Target, a polyketide cyclase / dehydrase and lipid transport protein from Paraburkholderia: MVSLYREVPLETDAASAWETLRDSRNLARVFAGVLTDVRVEGDLRTVTFANGSVIEERIVAVDDAHMRVAYAVRGPNFEQHAASMQIVDESGGRCRLVWISDFLPDDRRAMVEPLMDAGCAAAARNLGR

Starting design, a 63-residue minibinder: SSEENLSTREIYRRILERMLKALEEALKNGEDVDEFYFVLDLFIAIMAAVEAEEEEEEKKEKQ

In silico complex, binder last:
Amino acid sequence: MVSLYREVPLETDAASAWETLRDSRNLARVFAGVLTDVRVEGDLRTVTFANGSVIEERIVAVDDAHMRVAYAVRGPNFEQHAASMQIVDESGGRCRLVWISDFLPDDRRAMVEPLMDAGCAAAARNLGR
Amino acid sequence: SSEENLSTREIYRRILERMLKALEEALKNGEDVDEFYFVLDLFIAIMAAVEAEEEEEEKKEKQ
């Protein structure tokens, strides 16, 4: 099993960042450059990447008390996948994004890690404004 | 430090460099590289989109 952990400083307050992140309809804007579209149907979000590839994710929880969304990628690429994005409040009207992705099998790291790093850069630019 | 203010384009270029090094190691070890090819194709598209967006931002900042 691989567990990836990233923290992204954001140049905005926690409440604003969370209001954006908690609504999956905003993901194409937050991850612009990486994603081109997001469609939401109930607890499923279907994300389209810049090359047209499509991935389905199940929203497991939206926890306003902890400003945390938990989700899992569906489909045959993973034996198991669980991830979360959480906004952590910091002083000075700033916050950070904590992003965790846990999955099997281990060789999926070659796919997930570079996309996660690309997503961190996109979020810093688009969510931290 | 100045390294903390890297542009999105430079960050993605460094990610691509790490992916290419990982691909080279996988080839040397005789490992399955289909996942590297898939992610590389996706990342080329990501890089193109980000480069276009940053050029737009730079033009606006100079006005």

The site follows a helical stretch of the target from Asp107 to Arg125, with the nonpolar Ala110, Met111, Pro114, Leu115, Ala118 and Ala121 lying among charged residues. Beside it are strand residues Phe49 and Ser53 and loop residues Gly33, Val34, Ala50 and Asn51. The binder meets it with two helices. Below, substituted residues are always the binder's, and the residues they touch are the target's. All structures and outcomes are model predictions, so experiments might show something different.

Problem: In the starting design, Ile15 on the first helix rests against Pro114 and Asp117, and Leu42 on the second against Phe49, Asn51 and Leu115. What does I15W/L42E do?

Solution: Predicted affinity decreases, and the model finds no reliable placement for the binder. Glutamate brings a charge to a mostly nonpolar patch, and tryptophan may be too bulky, so either could be responsible. The starting design remains the running best.

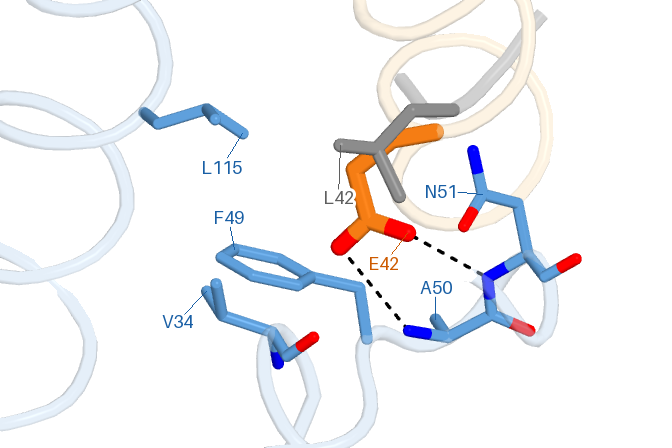
L42E near the target's Phe49, Asn51 and Leu115, with the old side chain gray, the new one orange and target residues blue. These views use one predicted model apiece and draw its polar contacts as dashes; only those that persist from model to model count as bonds in the text.

Problem: Glu3, in a loop, has no lasting target contact, while Thr8 on the first helix hydrogen-bonds to Arg125. How does E3W/T8N compare?

Solution: The variant is less likely to bind, by the model, and its position is uncertain. Asparagine may be unable to reproduce threonine's hydrogen bond, though this step cannot separate the substitutions.

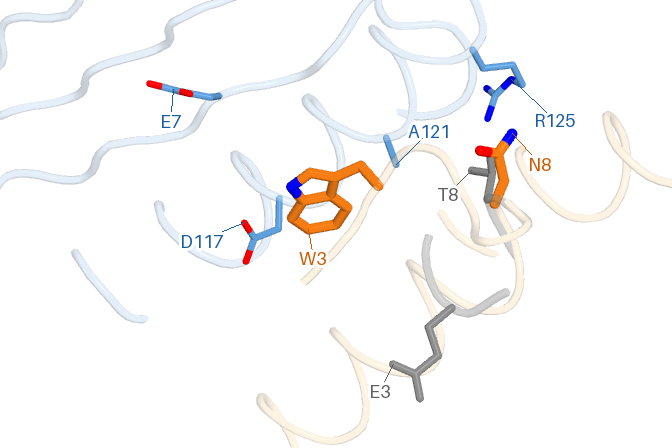
E3W/T8N overlaid on the earlier pose, with the target's Asp117, Ala121 and Arg125.

Problem: Leu16 on the first helix makes no consistent target contact. Glu35 on the second lies against Arg108 and forms a salt bridge with it, but also sits near the negative Asp107. What follows from L16Y/E35I?

Solution: Predicted affinity increases greatly, and this becomes the running best, so both substitutions carry forward. Ile35 lies against Arg108 and Met111, while Tyr16 stays clear of the target. Removing repulsion from Asp107 and adding nonpolar contact plausibly outweighs the lost salt bridge, although Tyr16 could contribute indirectly.

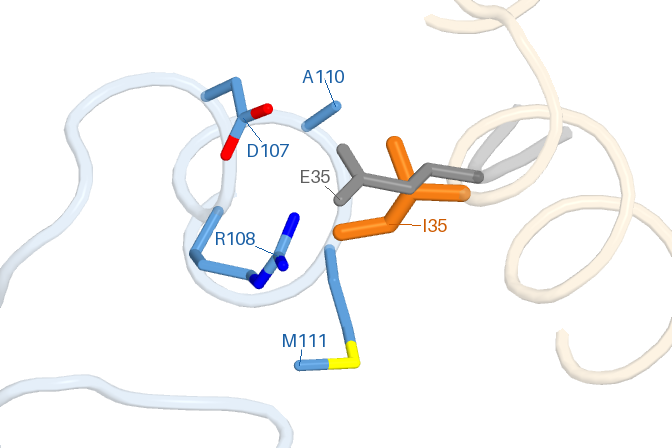
E35I with the target's Asp107, Arg108, Ala110 and Met111.

Problem: Tyr12 on the first helix hydrogen-bonds to the backbone of Ala118 and covers Ala118 and Ala121. Ile15 now touches Pro114, Asp117 and Ala118. What happens with Y12W/I15F?

Solution: Predicted affinity decreases sharply, with no dependable pose. Both side chains grow, perhaps too much for helices lying close together, and the tyrosine hydroxyl is gone.

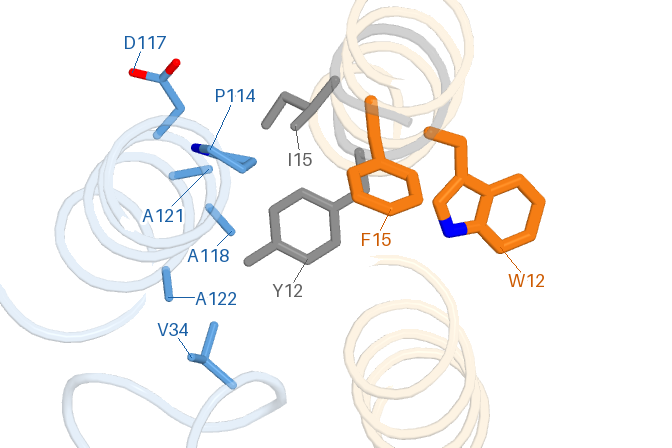
Y12W/I15F overlaid on the earlier pose, with the target's Pro114, Asp117, Ala118 and Ala121.

Problem: Tyr12 bonds to Ala118, and Ala45 on the second helix nestles against Ala50 and Asn51. How does Y12V/A45Q fare?

Solution: By the model, it is much less likely to bind, and no convincing complex emerges. Valine has neither tyrosine's reach nor its hydroxyl, and glutamine may crowd the target's loop.

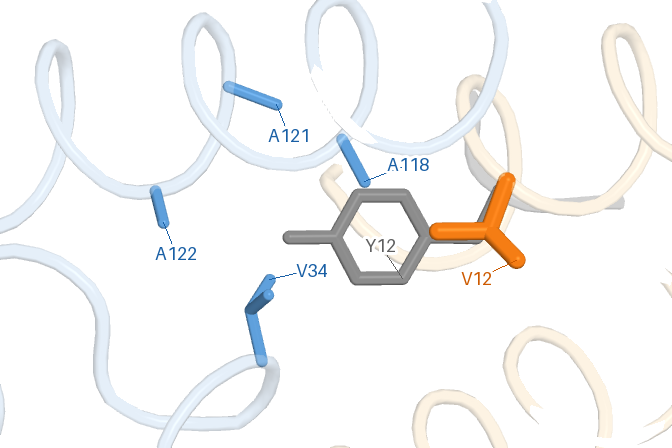
Y12V overlaid on the earlier pose, with the target's Ala118, Ala121 and Ala122.

Problem: Leu42 sits against Phe49, Asn51 and Leu115, and its neighbor Phe43 against Ala118. What is the effect of L42R/F43M?

Solution: There is a large decrease in predicted affinity, and the binder cannot be placed reliably. Both charges have now appeared at position 42 in weaker designs, suggesting a preference for nonpolar side chains, but losing the Phe43 ring may also matter.

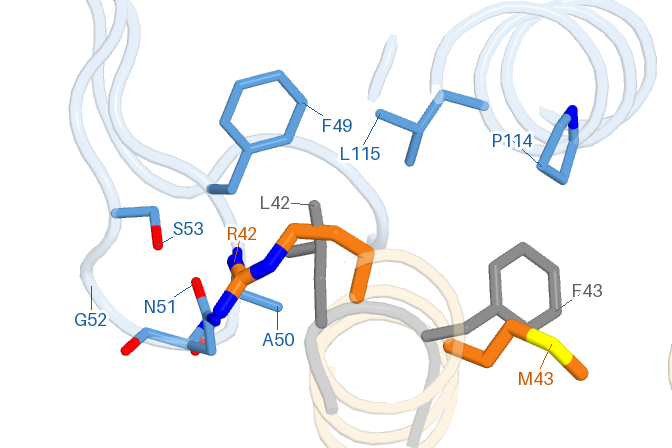
L42R/F43M overlaid on the earlier pose, with the target's Phe49, Asn51, Pro114 and Leu115.

Problem: Tyr12 and Ile15 both meet Ala118, the tyrosine through a backbone hydrogen bond. What does Y12F/I15L give?

Solution: This variant is far less likely to bind, by the model, and its pose is unresolved. Phenylalanine lacks only the hydroxyl, and leucine is an isomer of isoleucine. The hydrogen bond, the exact branching at position 15, or both therefore seem important.

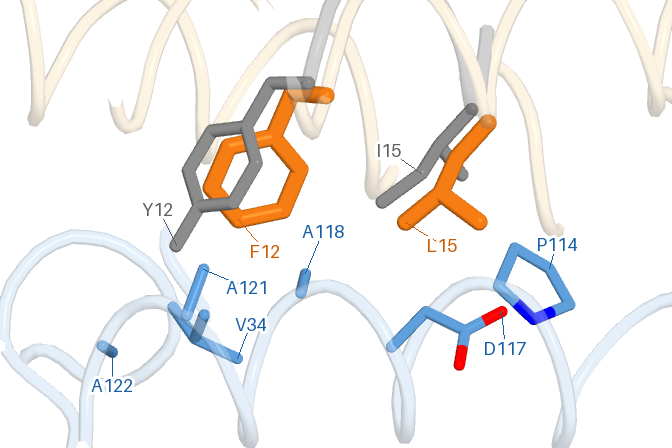
Y12F/I15L overlaid on the earlier pose, with the target's Pro114, Asp117, Ala118 and Ala121.

Problem: Arg18 on the first helix forms a salt bridge with Asp117, and the binder's Ala49 on the second just grazes Gly33. Where does R18E/A49L lead?

Solution: Predicted affinity decreases steeply, leaving no trustworthy pose. Glutamate would turn attraction to Asp117 into repulsion, and leucine may not fit beside the target's loop.

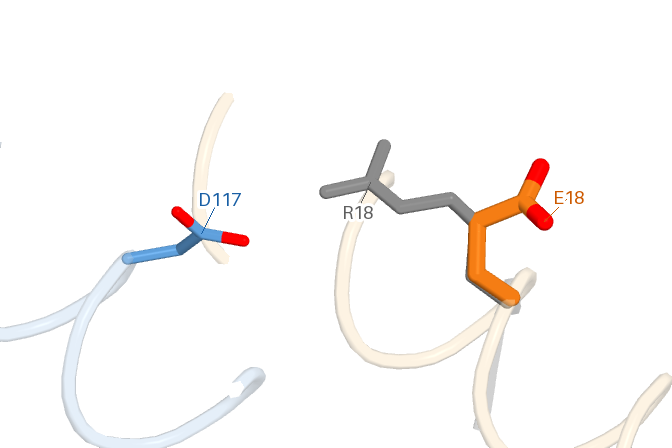
R18E overlaid on the earlier pose, with the target's Asp117.

Problem: Phe43 leans on Ala118, while the binder's Ala49 only brushes Gly33. How does F43M/A49V change things?

Solution: Binding becomes much less likely, by the model, with no settled arrangement. Flexible methionine may replace a flat ring poorly, and β-branched valine is less comfortable in a helix than alanine. F43M has now accompanied large losses twice, though never alone.

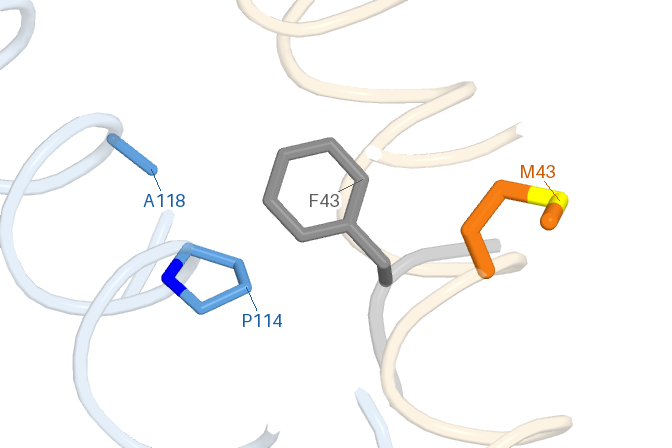
F43M with the target's Pro114 and Ala118.

Problem: Leu42 and Phe43 together span Phe49, Asn51, Leu115 and Ala118. What should we expect from L42H/F43E?

Solution: A large decrease in predicted affinity follows, and the model cannot position the binder with confidence. Polar and charged groups here would probably shed water without finding suitable partners.

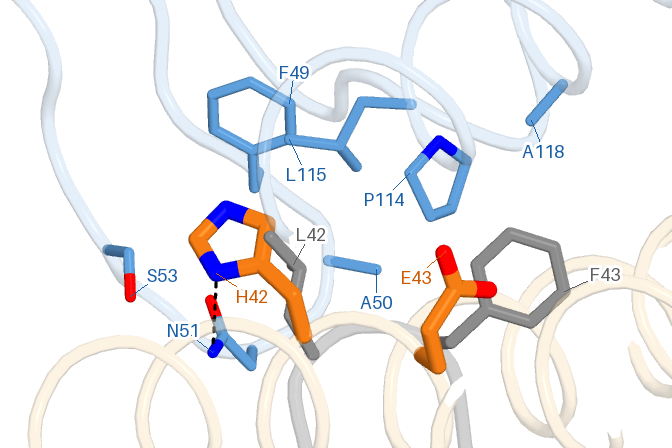
L42H/F43E with the target's Phe49, Asn51, Leu115 and Ala118.

Problem: Arg18 pairs with Asp117, and Val39 on the second helix touches Met111. What does R18K/V39H do?

Solution: The design is far less likely to bind, by the model, and lacks a reliable pose. Lysine keeps the positive charge, so suspicion falls more on the larger, polar histidine beside Met111, though arginine's geometry could also count.

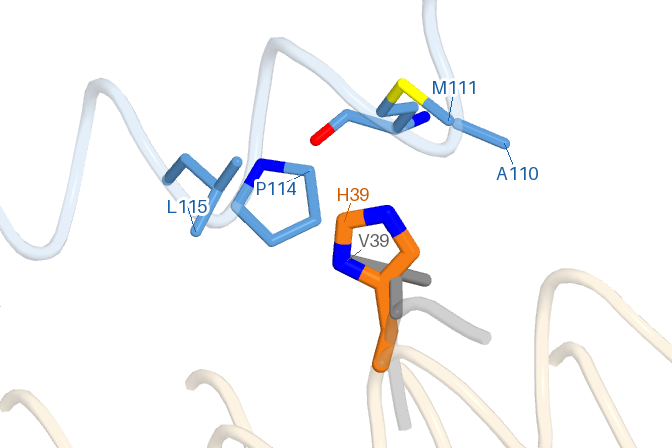
V39H with the target's Ala110, Met111, Pro114 and Leu115.

Problem: Ile35 contacts Arg108 and Met111, and Phe36 beside it rests on Ala110. How does I35E/F36L compare with the running best?

Solution: Predicted affinity decreases. Glu35 regains its salt bridge with Arg108 but loses Met111, while Leu36 still reaches Ala110. This supports the idea that nonpolar contact is worth more here than the charge pair, although the smaller Leu36 may share the cost.

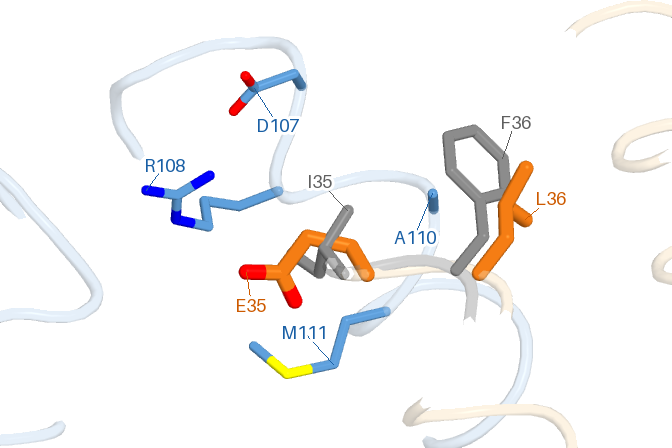
I35E/F36L with the target's Asp107, Arg108, Ala110 and Met111.

Problem: Ile15 touches Pro114, Asp117 and Ala118, and the binder's Glu53 on the second helix forms a salt bridge with Arg125. What comes of I15V/E53R?

Solution: Predicted affinity decreases greatly, and the binder's location is unclear. Arg53 would face a like charge, and the shorter valine may leave a gap against the target helix.

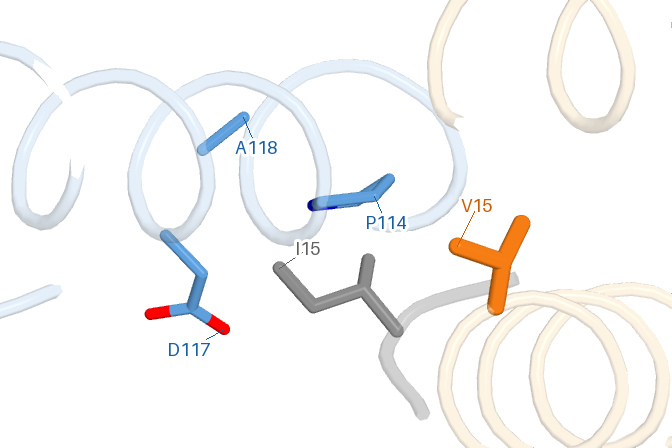
I15V overlaid on the earlier pose, with the target's Pro114, Asp117 and Ala118.

Problem: Tyr12 engages Ala118 and Ala121, while Ile35 meets Arg108 and Met111. How does Y12N/I35Y fare?

Solution: By the model, the variant is much less likely to bind, with no credible pose. Asparagine is probably too short to make tyrosine's hydrogen bond. Every replacement of Tyr12 has accompanied a large loss, so this step says little about Tyr35 itself.

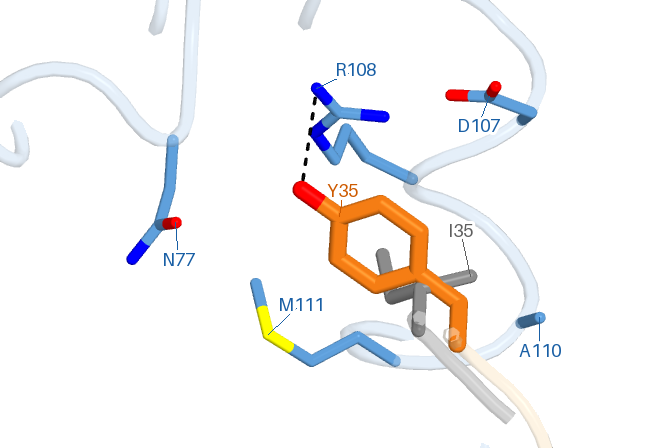
I35Y with the target's Asp107, Arg108, Ala110 and Met111.

Problem: On the second helix, Phe38 lies against the target's Ser53 and Met111, and Ile46 against Val34. What is the result of F38Y/I46F?

Solution: Predicted affinity decreases sharply, and no firm placement is found. The added hydroxyl may lack a partner, or the ring at position 46 may crowd Val34.

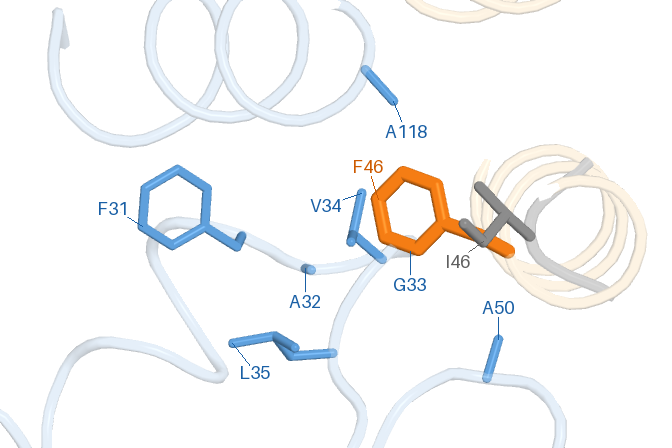
I46F overlaid on the earlier pose, with the target's Gly33, Val34 and Ala50.

Problem: Phe43 faces Ala118, and Ala45 faces Ala50 and Asn51. What happens with F43Y/A45V?

Solution: The variant is far less likely to bind, by the model, and it sits differently on the target. Tyr43 now lies against Ala50 and Asn51, while Val45 only skims Pro114, Leu115 and Ala118. The positions have roughly traded partners, suggesting that the original arrangement has little room for at least one of these additions.

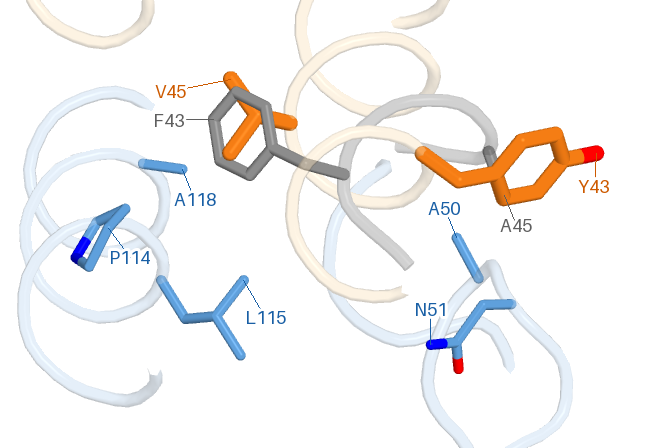
F43Y/A45V with the target's Ala50, Asn51, Pro114, Leu115 and Ala118.

Problem: Glu3 has no stable target contact, and Val39 touches Met111. What does E3W/V39A do?

Solution: Predicted affinity increases, making this the running best. Trp3 lies against Asp117, and Ala39 keeps the Met111 contact. The binder's Ile35 gains contact with Asp107 and its Phe43 with Pro114, while its Tyr12 loses Ala121. Alanine may let the helix settle closer while tryptophan extends the interface, but neither is isolated. E3W's presence here also points to T8N as the likelier cause of the earlier decrease.

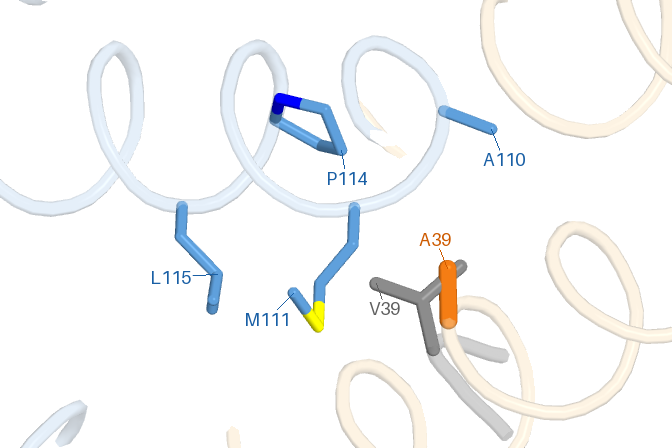
V39A with the target's Ala110, Met111, Pro114 and Leu115.

The best design overall carries E3W/L16Y/E35I/V39A. Its interface is modelled with confidence, and its predicted affinity is far above that of the starting design.

Final design: SSWENLSTREIYRRIYERMLKALEEALKNGEDVDIFYFALDLFIAIMAAVEAEEEEEEKKEKQ

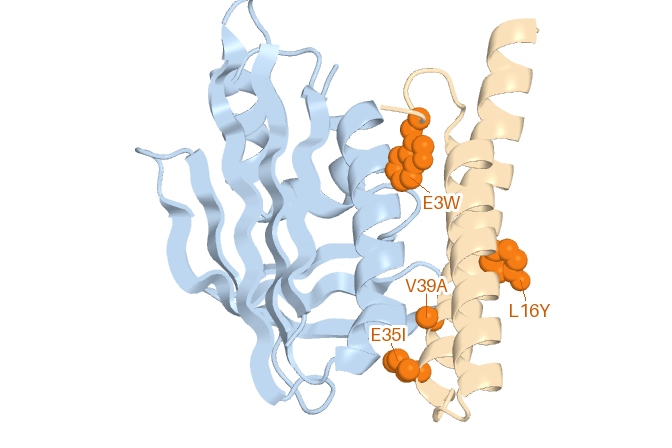
The final complex, with the target pale blue, the binder pale orange and side chains that differ from the start shown as orange spheres.

Because substitutions came in pairs, preferences at single positions remain inferences. The predictions favor a closely fitted, mostly nonpolar surface. On the binder's second helix, that means isoleucine at 35 by the target's Arg108 and Met111, phenylalanines at 36, 38 and 43 along the target helix, leucine at 42 against Phe49 and Leu115, and isoleucine at 46 against Val34. Small side chains suit positions 39 and 45. On the first helix, Ile11, Ile15 and Met19 cover the target from Pro114 to Ala121, and the loop's Trp3 adds contact with Asp117.

The favored polar contacts run from the binder's Tyr12 to the Ala118 backbone, its Thr8 to Arg125 and its Asp41 to Asn51. The predictions argue against replacing Tyr12 or Ile15, putting charge at 42 or 43, and adding bulk at 39, 45, 46 or 49. They also discourage like charges opposite the target's Asp107, Asp117 and Arg125, although the earlier salt bridges from the binder's Arg18 and Glu53 are not among the final contacts.